# Fitting a nanobody to the face of a helix bundle

This site poses a problem of mixed chemistry: exposed leucine, phenylalanine and methionine side chains lie among acids, amides and arginines. A binder has to cover greasy surface while accommodating polar groups that would otherwise face water. The target is a four helix bundle protein from an unclassified Candidatus Omnitrophota bacterium, and the binder is a nanobody. All structures and changes in binding here are predictions, not measurements.

Target sequence: MEYQKYQFDFERLDVYQKALNFTDRIFNITMSFRREIQYSLGDQFRRAALSICNNLAEGSRKAGKGKRQFYNFAFDSARECIPMISLSIKQKQIDNSTEAELRNECVQICNMIYKLRQSVT

Starting nanobody: QVQLVESGGGLVQPGGSLRLSCAASGSLDGVVKVGWYRQAPGEQRESVASMLLEIFPKYADSVKGRFTISRDNAKNTVALQMNSLKPEDTAVYYCHAFRLRDERFSSYWGQGTQVTVSS

Modelled complex:
Amino acid sequence: MEYQKYQFDFERLDVYQKALNFTDRIFNITMSFRREIQYSLGDQFRRAALSICNNLAEGSRKAGKGKRQFYNFAFDSARECIPMISLSIKQKQIDNSTEAELRNECVQICNMIYKLRQSVT
Amino acid sequence: QVQLVESGGGLVQPGGSLRLSCAASGSLDGVVKVGWYRQAPGEQRESVASMLLEIFPKYADSVKGRFTISRDNAKNTVALQMNSLKPEDTAVYYCHAFRLRDERFSSYWGQGTQVTVSS
Repeated sequence: MEYQKYQFDFERLDVYQKALNFTDRIFNITMSFRREIQYSLGDQFRRAALSICNNLAEGSRKAGKGKRQFYNFAFDSARECIPMISLSIKQKQIDNSTEAELRNECVQICNMIYKLRQSVT
Repeated sequence: QVQLVESGGGLVQPGGSLRLSCAASGSLDGVVKVGWYRQAPGEQRESVASMLLEIFPKYADSVKGRFTISRDNAKNTVALQMNSLKPEDTAVYYCHAFRLRDERFSSYWGQGTQVTVSS
């Protein structure tokens, strides 16, 4: 390719693309949450998911310990989604198959961030 | 407060094209995700296309390769280019946006524009 099709380095990260897809799913799912929890669970879930993407992007600009720190923040944000998935099914806003899919995506994202963090020199 | 107004709907023959536009009354600043949804009579509203963070477009399987979402921040508009239209694309199309402000998300919907694909 004569020109890069991505604008920023972090867009080339597989985990960043997976985090974007996960975050998009969370926005779609929480859009349908009942009104009473839109501004509590819905907001918190959307913010946690978005934070994965933002922290991966911020980490791409850093080196050494700073880069690892932001990848740690991304990892923590992905883990924060787990209790929110649990609350979403307890509140009957998602079904069992959706819960299982979302938990699996979070596990995959966490594993990918772990490997990414280990590659930091 | 953001208000969204769709335009560009109409009647078109199968195989034709339409371009939908969604104009925001204010700035698109802070809008994290934009999307197009559609609802046919007697059906649930479904996602057609969306764009997260201006860089991550997604499409329903039924429209991939035919529809393209775009966002123009200078004009405060979101567009849906619809090519190779089929009768099954007949629906009211809605523009939607998620805006992040003061650590809270707000959801905004347009009023909808009718698209009819008929011979």

Numbering is sequential along each chain and follows no antibody scheme. The binder meets the helices through its three loops, CDR1 to CDR3, and nearby framework residues. Every mutation is in the binder, and each variant is built from and compared with the current lead, initially the starting nanobody.

## Leucine 52 to arginine

Can a charged side chain replace CDR2's Leu52, which rests against the target's Leu20, Thr23 and Asp24? Predicted binding is greatly reduced, and no reliable pose emerges. Although Asp24 offers an opposite charge, this spot probably needs nonpolar packing more.

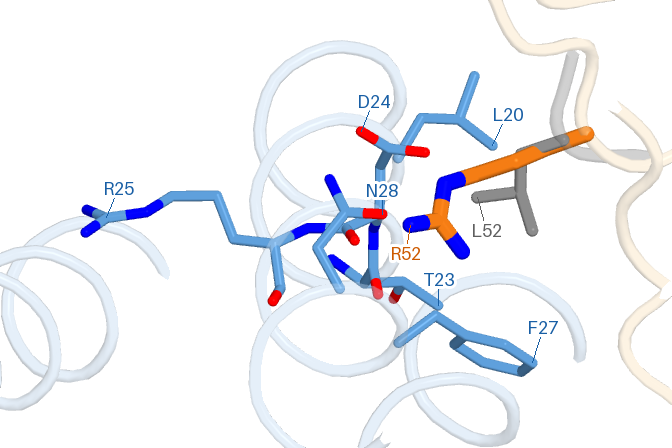
Leucine 52 to arginine is overlaid on the earlier pose near Leu20, Thr23 and Asp24, with the old side chain gray, the new one orange and target residues blue. These views use one predicted model apiece and draw its polar contacts as dashes; the discussion ignores those that don't recur across predictions.

## Serine 50 to arginine, phenylalanine 98 to isoleucine

Ser50 in CDR2 hydrogen-bonds to the target's Asp24, while Phe98 in CDR3 lies against its Phe27, Met31 and Arg46. What follows from changing both? The variant scores far below the current lead. Arg50 forms a salt bridge with Asp24, but the binder's Lys58 loses its own, and Ile98 no longer reaches Arg46. The new bridge may merely replace an old one while packing suffers.

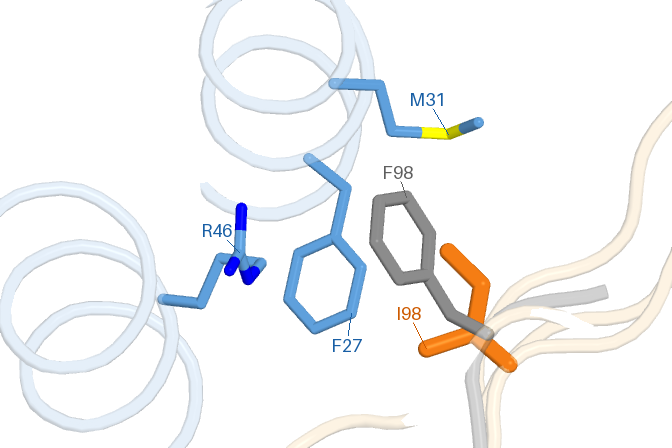
Phenylalanine 98 to isoleucine is shown with target Phe27, Met31 and Arg46.

## Proline 57 to threonine

Does CDR2's Pro57 matter when it has no lasting contact with the target? The mutation is expected to enhance affinity, and this variant becomes the current lead. Thr57 makes no lasting contact either, so contacts do not explain the gain. Removing proline's backbone constraint may help the loop settle.

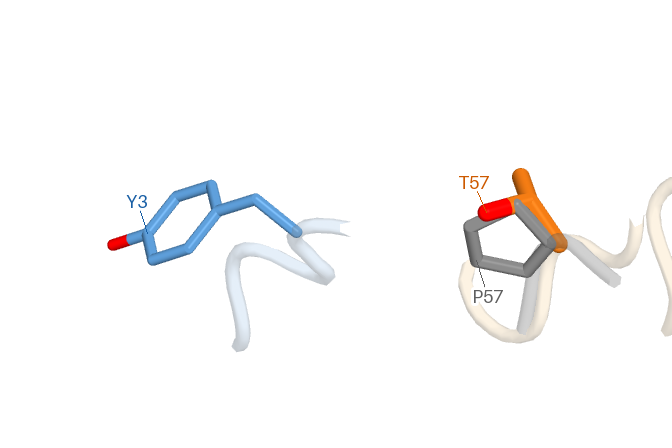
Proline 57 to threonine is shown with target Tyr3.

## Tyrosine 59 to aspartate, arginine 104 to threonine

Tyr59 in CDR2 stays off the target, and Arg104 in CDR3 now only grazes the target's Tyr39 and Asp43. How does the design take their replacement? It is inferior by the score. Asp59 finds no partner, and Thr104 just brushes Asp43. Contacts reveal little here, though losing a positive charge near that acid could contribute.

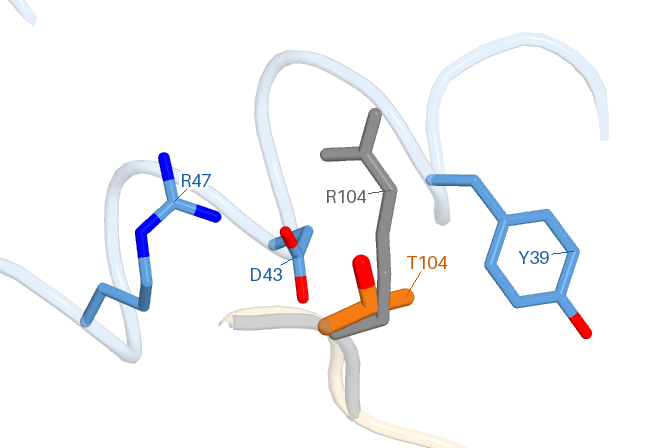
Arginine 104 to threonine is shown with target Tyr39, Asp43 and Arg47.

## Leucine 52 to phenylalanine, isoleucine 55 to alanine

What if Leu52, against target Leu20, Thr23 and Asp24, grows while its CDR2 neighbour Ile55, against target Glu11 and Tyr16, shrinks? The modelled interface deteriorates. Phe52 keeps leucine's partners and adds Phe27, but Ala55 loses touch with the target. Either crowding at 52 or lost packing at 55 could be responsible.

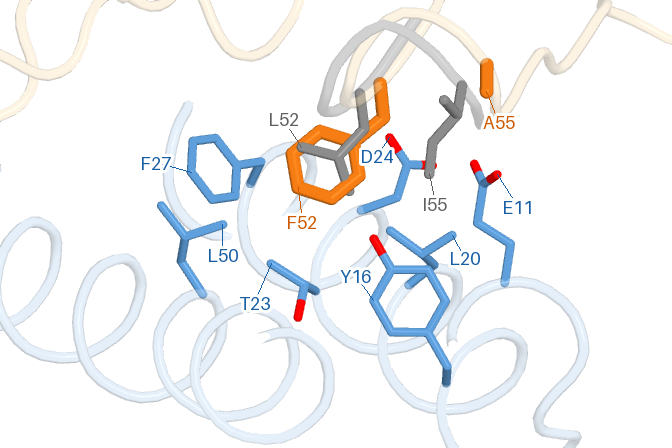
Leucine 52 to phenylalanine and isoleucine 55 to alanine are shown with target residues including Glu11, Tyr16, Leu20 and Phe27.

## Isoleucine 55 to glutamine, phenylalanine 98 to tyrosine

Ile55 touches the target's Glu11 and Tyr16, and Phe98 its Phe27, Met31 and Arg46. What do more polar replacements bring? Predicted binding is essentially unchanged, so the current lead stays. Both retain their packing, while Gln55 hydrogen-bonds to Tyr16 and Tyr98 to the backbone of Met31. These bonds may only repay the cost of taking polar groups out of water.

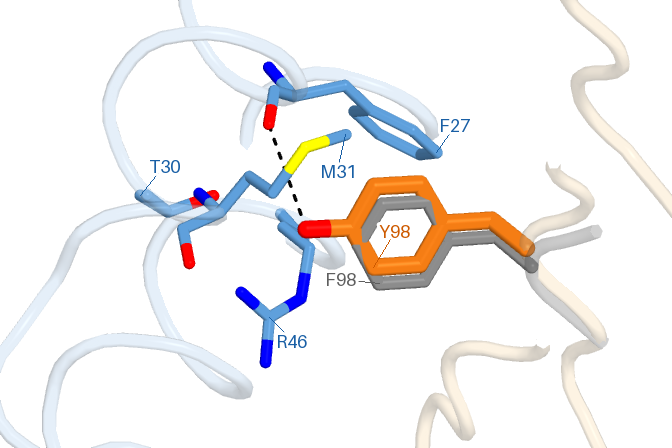
Phenylalanine 98 to tyrosine is shown with target Phe27, Thr30, Met31 and Arg46.

## Leucine 100 to phenylalanine

CDR3's Leu100 hardly reaches the target's Leu50, so what would a ring do there? The variant scores about level with the current lead and is set aside. Phe100 leans on target Arg47, while the binder's Val32 loses contact with Leu50, perhaps an even trade.

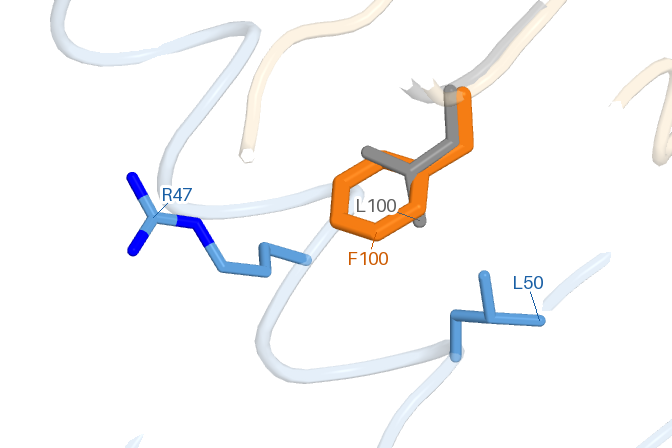
Leucine 100 to phenylalanine is shown with target Arg47 and Leu50.

## Phenylalanine 105 to glutamate

Phe105 in CDR3 sits against the target's Phe27, Arg46 and Arg47. Would an acid suit those arginines? The mutation is expected to reduce affinity sharply, and the complex cannot be modelled with confidence. The ring probably covers Phe27 and the arginines' hydrocarbon stems in a way that a carboxylate cannot.

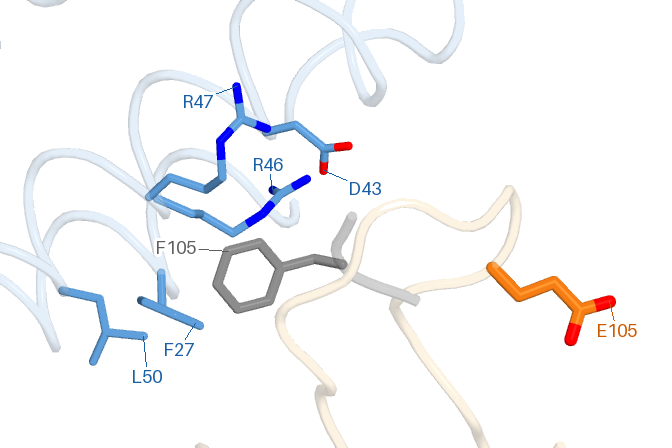
Phenylalanine 105 to glutamate is overlaid on the earlier pose with target Phe27, Asp43, Arg46, Arg47 and Leu50.

## Phenylalanine 56 to isoleucine, glutamate 103 to tryptophan

Phe56 in CDR2 covers target Leu20, Asn21 and Asp24, and Glu103 in CDR3 makes a backbone hydrogen bond to target Arg47. How does exchanging both turn out? The variant is far inferior by the score, with no dependable pose. Losing the flat ring at 56 and swapping an acid for bulk at 103 are both plausible causes.

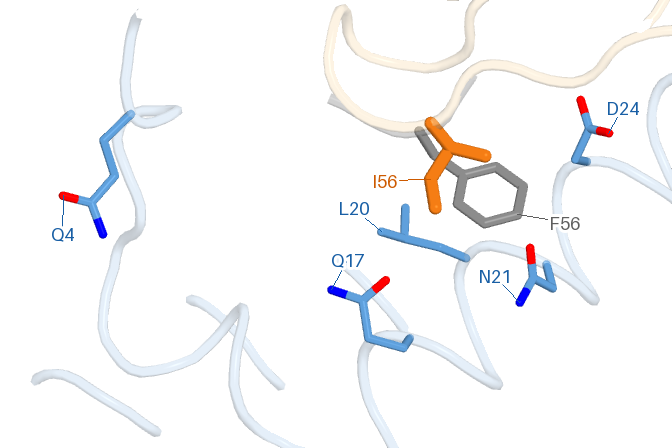
Phenylalanine 56 to isoleucine is shown with target residues including Leu20, Asn21 and Asp24.

## Isoleucine 55 to valine, leucine 100 to glutamate

What comes of shortening Ile55, beside target Glu11 and Tyr16, and putting a charge in place of Leu100, which skims target Leu50? Predicted binding is improved, and both mutations enter the current lead. Val55 touches Glu11 and Leu20, while Glu100 has no steady partner. Valine may fit more neatly, or glutamate may suit an exposed spot near the target's arginines; neither is tested alone.

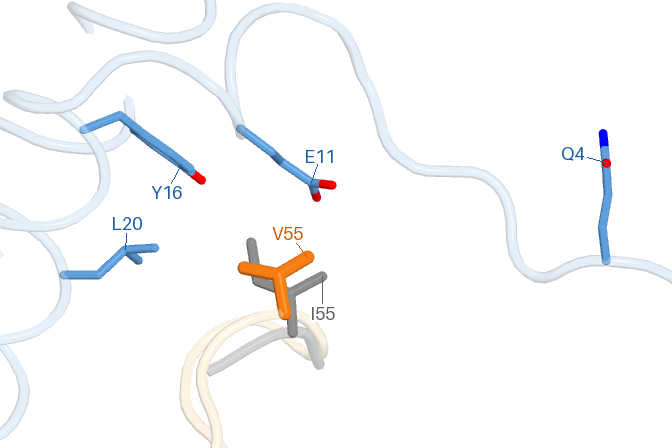
Isoleucine 55 to valine is shown with target Gln4, Glu11, Tyr16 and Leu20.

## Leucine 52 to isoleucine, arginine 104 to aspartate

Leu52 nestles against the target's Leu20, Thr23 and Asp24, and Arg104 lightly touches its Tyr39 and Asp43. What do an isomer and a charge reversal do together? The variant scores far below the current lead and has no convincing pose. Isoleucine's earlier branch point may fit poorly, and Asp104 may repel Asp43.

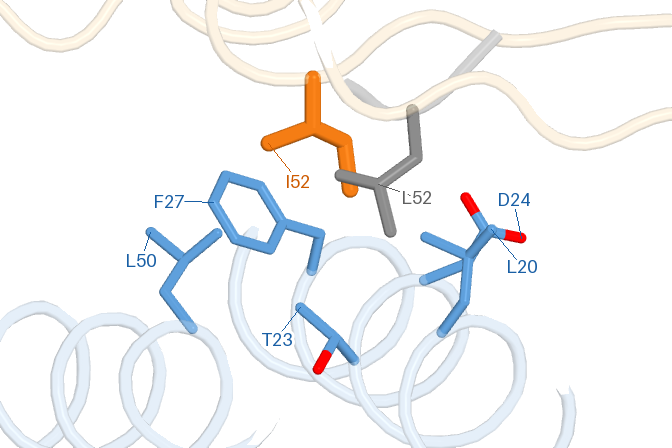
Leucine 52 to isoleucine is shown with target Leu20, Thr23, Asp24, Phe27 and Leu50.

## Lysine 33 to tryptophan, valine 55 to isoleucine

In CDR1, Lys33 forms a salt bridge with target Asp24, lies on Phe27 and hydrogen-bonds to Asn28, while CDR2's Val55 touches target Glu11 and Leu20. How do larger replacements fare? Predicted binding is about the same, and neither is kept. Trp33 hydrogen-bonds to Asp24 and rests on Phe27 and Asn28, and Ile55 meets Tyr16 and Leu20. A neutral donor can apparently stand in for lysine, although the two mutations could be offsetting each other.

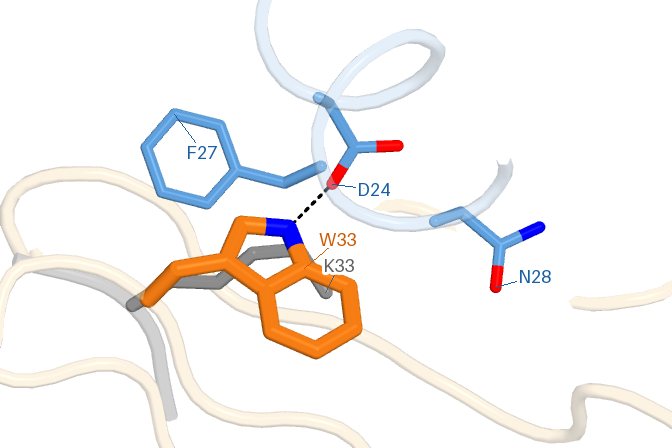
Lysine 33 to tryptophan is shown with target Asp24, Phe27 and Asn28.

## Serine 50 to tyrosine, phenylalanine 98 to tryptophan

Ser50 now has only faint contact with target Asp24, and Phe98 still spans target Phe27, Met31 and Arg46. What is the effect of enlarging both? The pair is expected to reduce affinity. Tyr50 hydrogen-bonds to Asp24 and Asn28, and Trp98 keeps the same partners, but the binder's His96 comes away from Met31. The added bulk may disturb the surrounding fit.

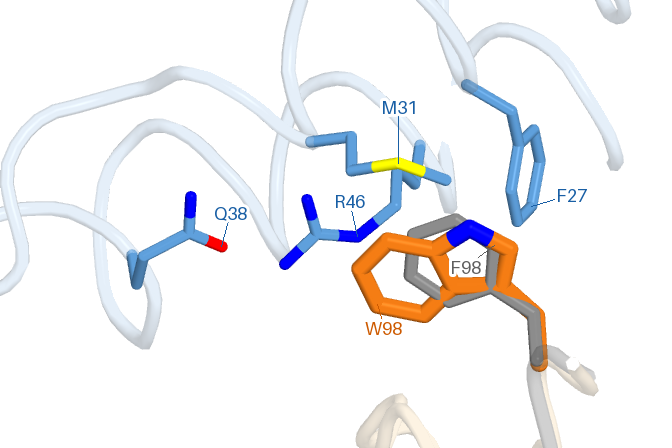
Phenylalanine 98 to tryptophan is shown with target Phe27, Met31, Gln38 and Arg46.

## Valine 32 to phenylalanine, phenylalanine 105 to glutamate

CDR1's Val32 touches target Phe27, as does Phe105, which also covers target Asp43, Arg46, Arg47 and Leu50. Can a ring at 32 take over from the one at 105? The modelled interface deteriorates severely, leaving no trustworthy pose. Glu105 had the same effect alone, so this says little about Phe32 beyond its failure to compensate.

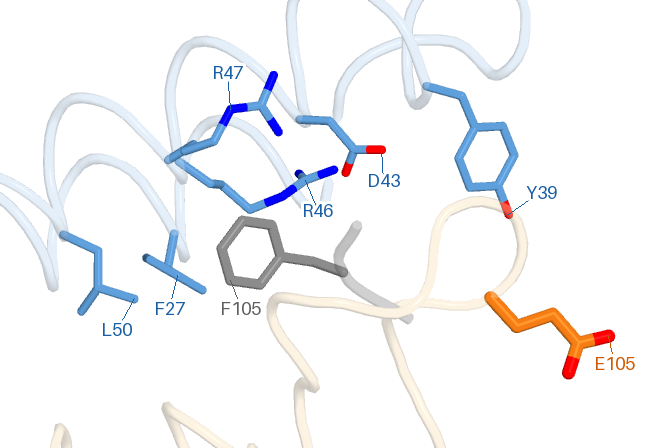
Phenylalanine 105 to glutamate is overlaid on the earlier pose with target residues including Phe27, Arg46 and Arg47.

## Lysine 33 to histidine, aspartate 102 to glycine

Lys33 engages the target's Asp24, Phe27 and Asn28, whereas CDR3's Asp102 has no regular partner. What happens when both are replaced? The variant is superior by the score and becomes the current lead. His33 hydrogen-bonds to Asp24 and packs against it and Phe27. Gly102 takes over from the binder's Glu103 in making a backbone hydrogen bond to target Arg47, and Glu100 now rests against that arginine. Glycine may let the loop reshape, but histidine's compact ring could also contribute.

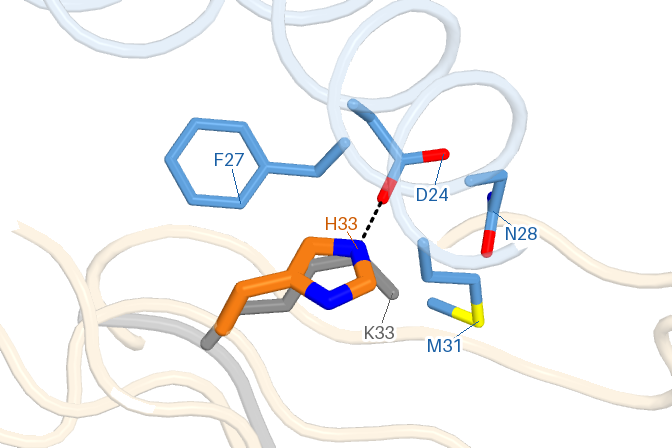
Lysine 33 to histidine is shown with target Asp24, Phe27, Asn28 and Met31.

## Leucine 53 to tyrosine

How does tyrosine serve in place of CDR2's Leu53, which touches the target's Leu50? Predicted binding is much reduced, and the binder's placement becomes uncertain. The larger, rigid ring probably lacks room against the helix.

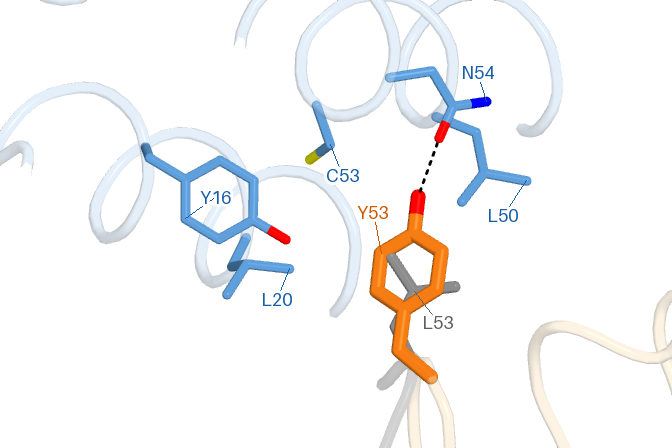
Leucine 53 to tyrosine is shown with target residues including Leu50, Cys53 and Asn54.

## Leucine 53 to glutamine, phenylalanine 105 to leucine

Leu53 meets target Leu50, and Phe105 reaches target Phe27, Asp43, Arg46, Arg47 and Leu50. What results from an amide at 53 and a smaller hydrophobe at 105? The variant scores below the current lead. Gln53 stays on Leu50 and adds a hydrogen bond to target Asn54. Leu105 keeps its backbone bond to Asp43 but packs only against Phe27 and Arg46, and the binder's Glu100 loses its packing and salt bridge with Arg47. Reduced coverage is a likely cause, though glutamine may share responsibility.

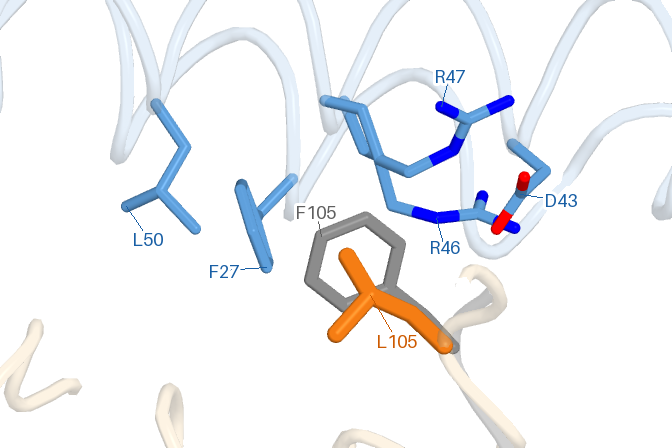
Phenylalanine 105 to leucine is shown with target Phe27, Asp43, Arg46, Arg47 and Leu50.

## What this target wants from a binder

The best design overall carries lysine 33 to histidine, isoleucine 55 to valine, proline 57 to threonine, leucine 100 to glutamate and aspartate 102 to glycine. It scores far above the start, and its interface is predicted with confidence.

Final nanobody: QVQLVESGGGLVQPGGSLRLSCAASGSLDGVVHVGWYRQAPGEQRESVASMLLEVFTKYADSVKGRFTISRDNAKNTVALQMNSLKPEDTAVYYCHAFRERGERFSSYWGQGTQVTVSS

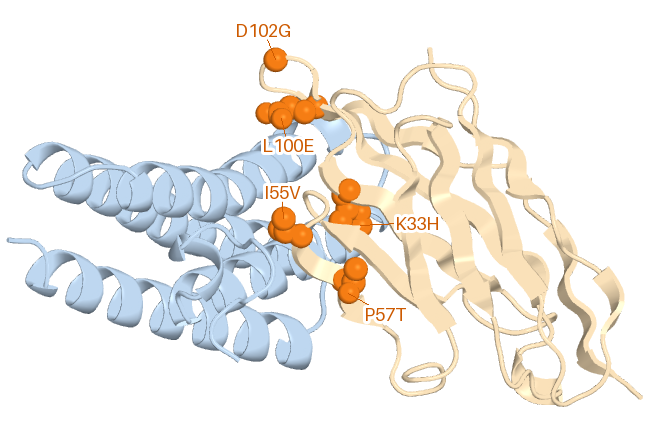
The final complex is shown with the target pale blue, the binder pale orange and the side chains that differ from the start as orange spheres.

The predictions favor close nonpolar cover of the target's Leu20, Phe27, Met31 and Leu50. On the binder, the clearest preferences are leucine at 52 and 53 and phenylalanine at 105, each supported by a single mutation. Paired mutations suggest keeping phenylalanine at 56 and a phenylalanine or tyrosine at 98. Val32 adds cover over target Phe27, and Tyr37, His96 and Trp109 over target Met31.

Around this core, the models favor hydrogen-bonding groups: binder His33 and Ser50 for target Asp24, and binder Lys58 for target Asn21. Target Arg47 is met by the acids Glu100 and Glu103 and the backbone of Gly102. The preferred design also has valine at 55, threonine at 57 and arginine at 104.

The predictions argue against charges at binder positions 52 and 105, even with an opposite charge nearby, and against a large ring at 53. Less certainly, they disfavor bulk at 50. An added hydrogen bond or salt bridge is not expected to help much if the packing around it is lost.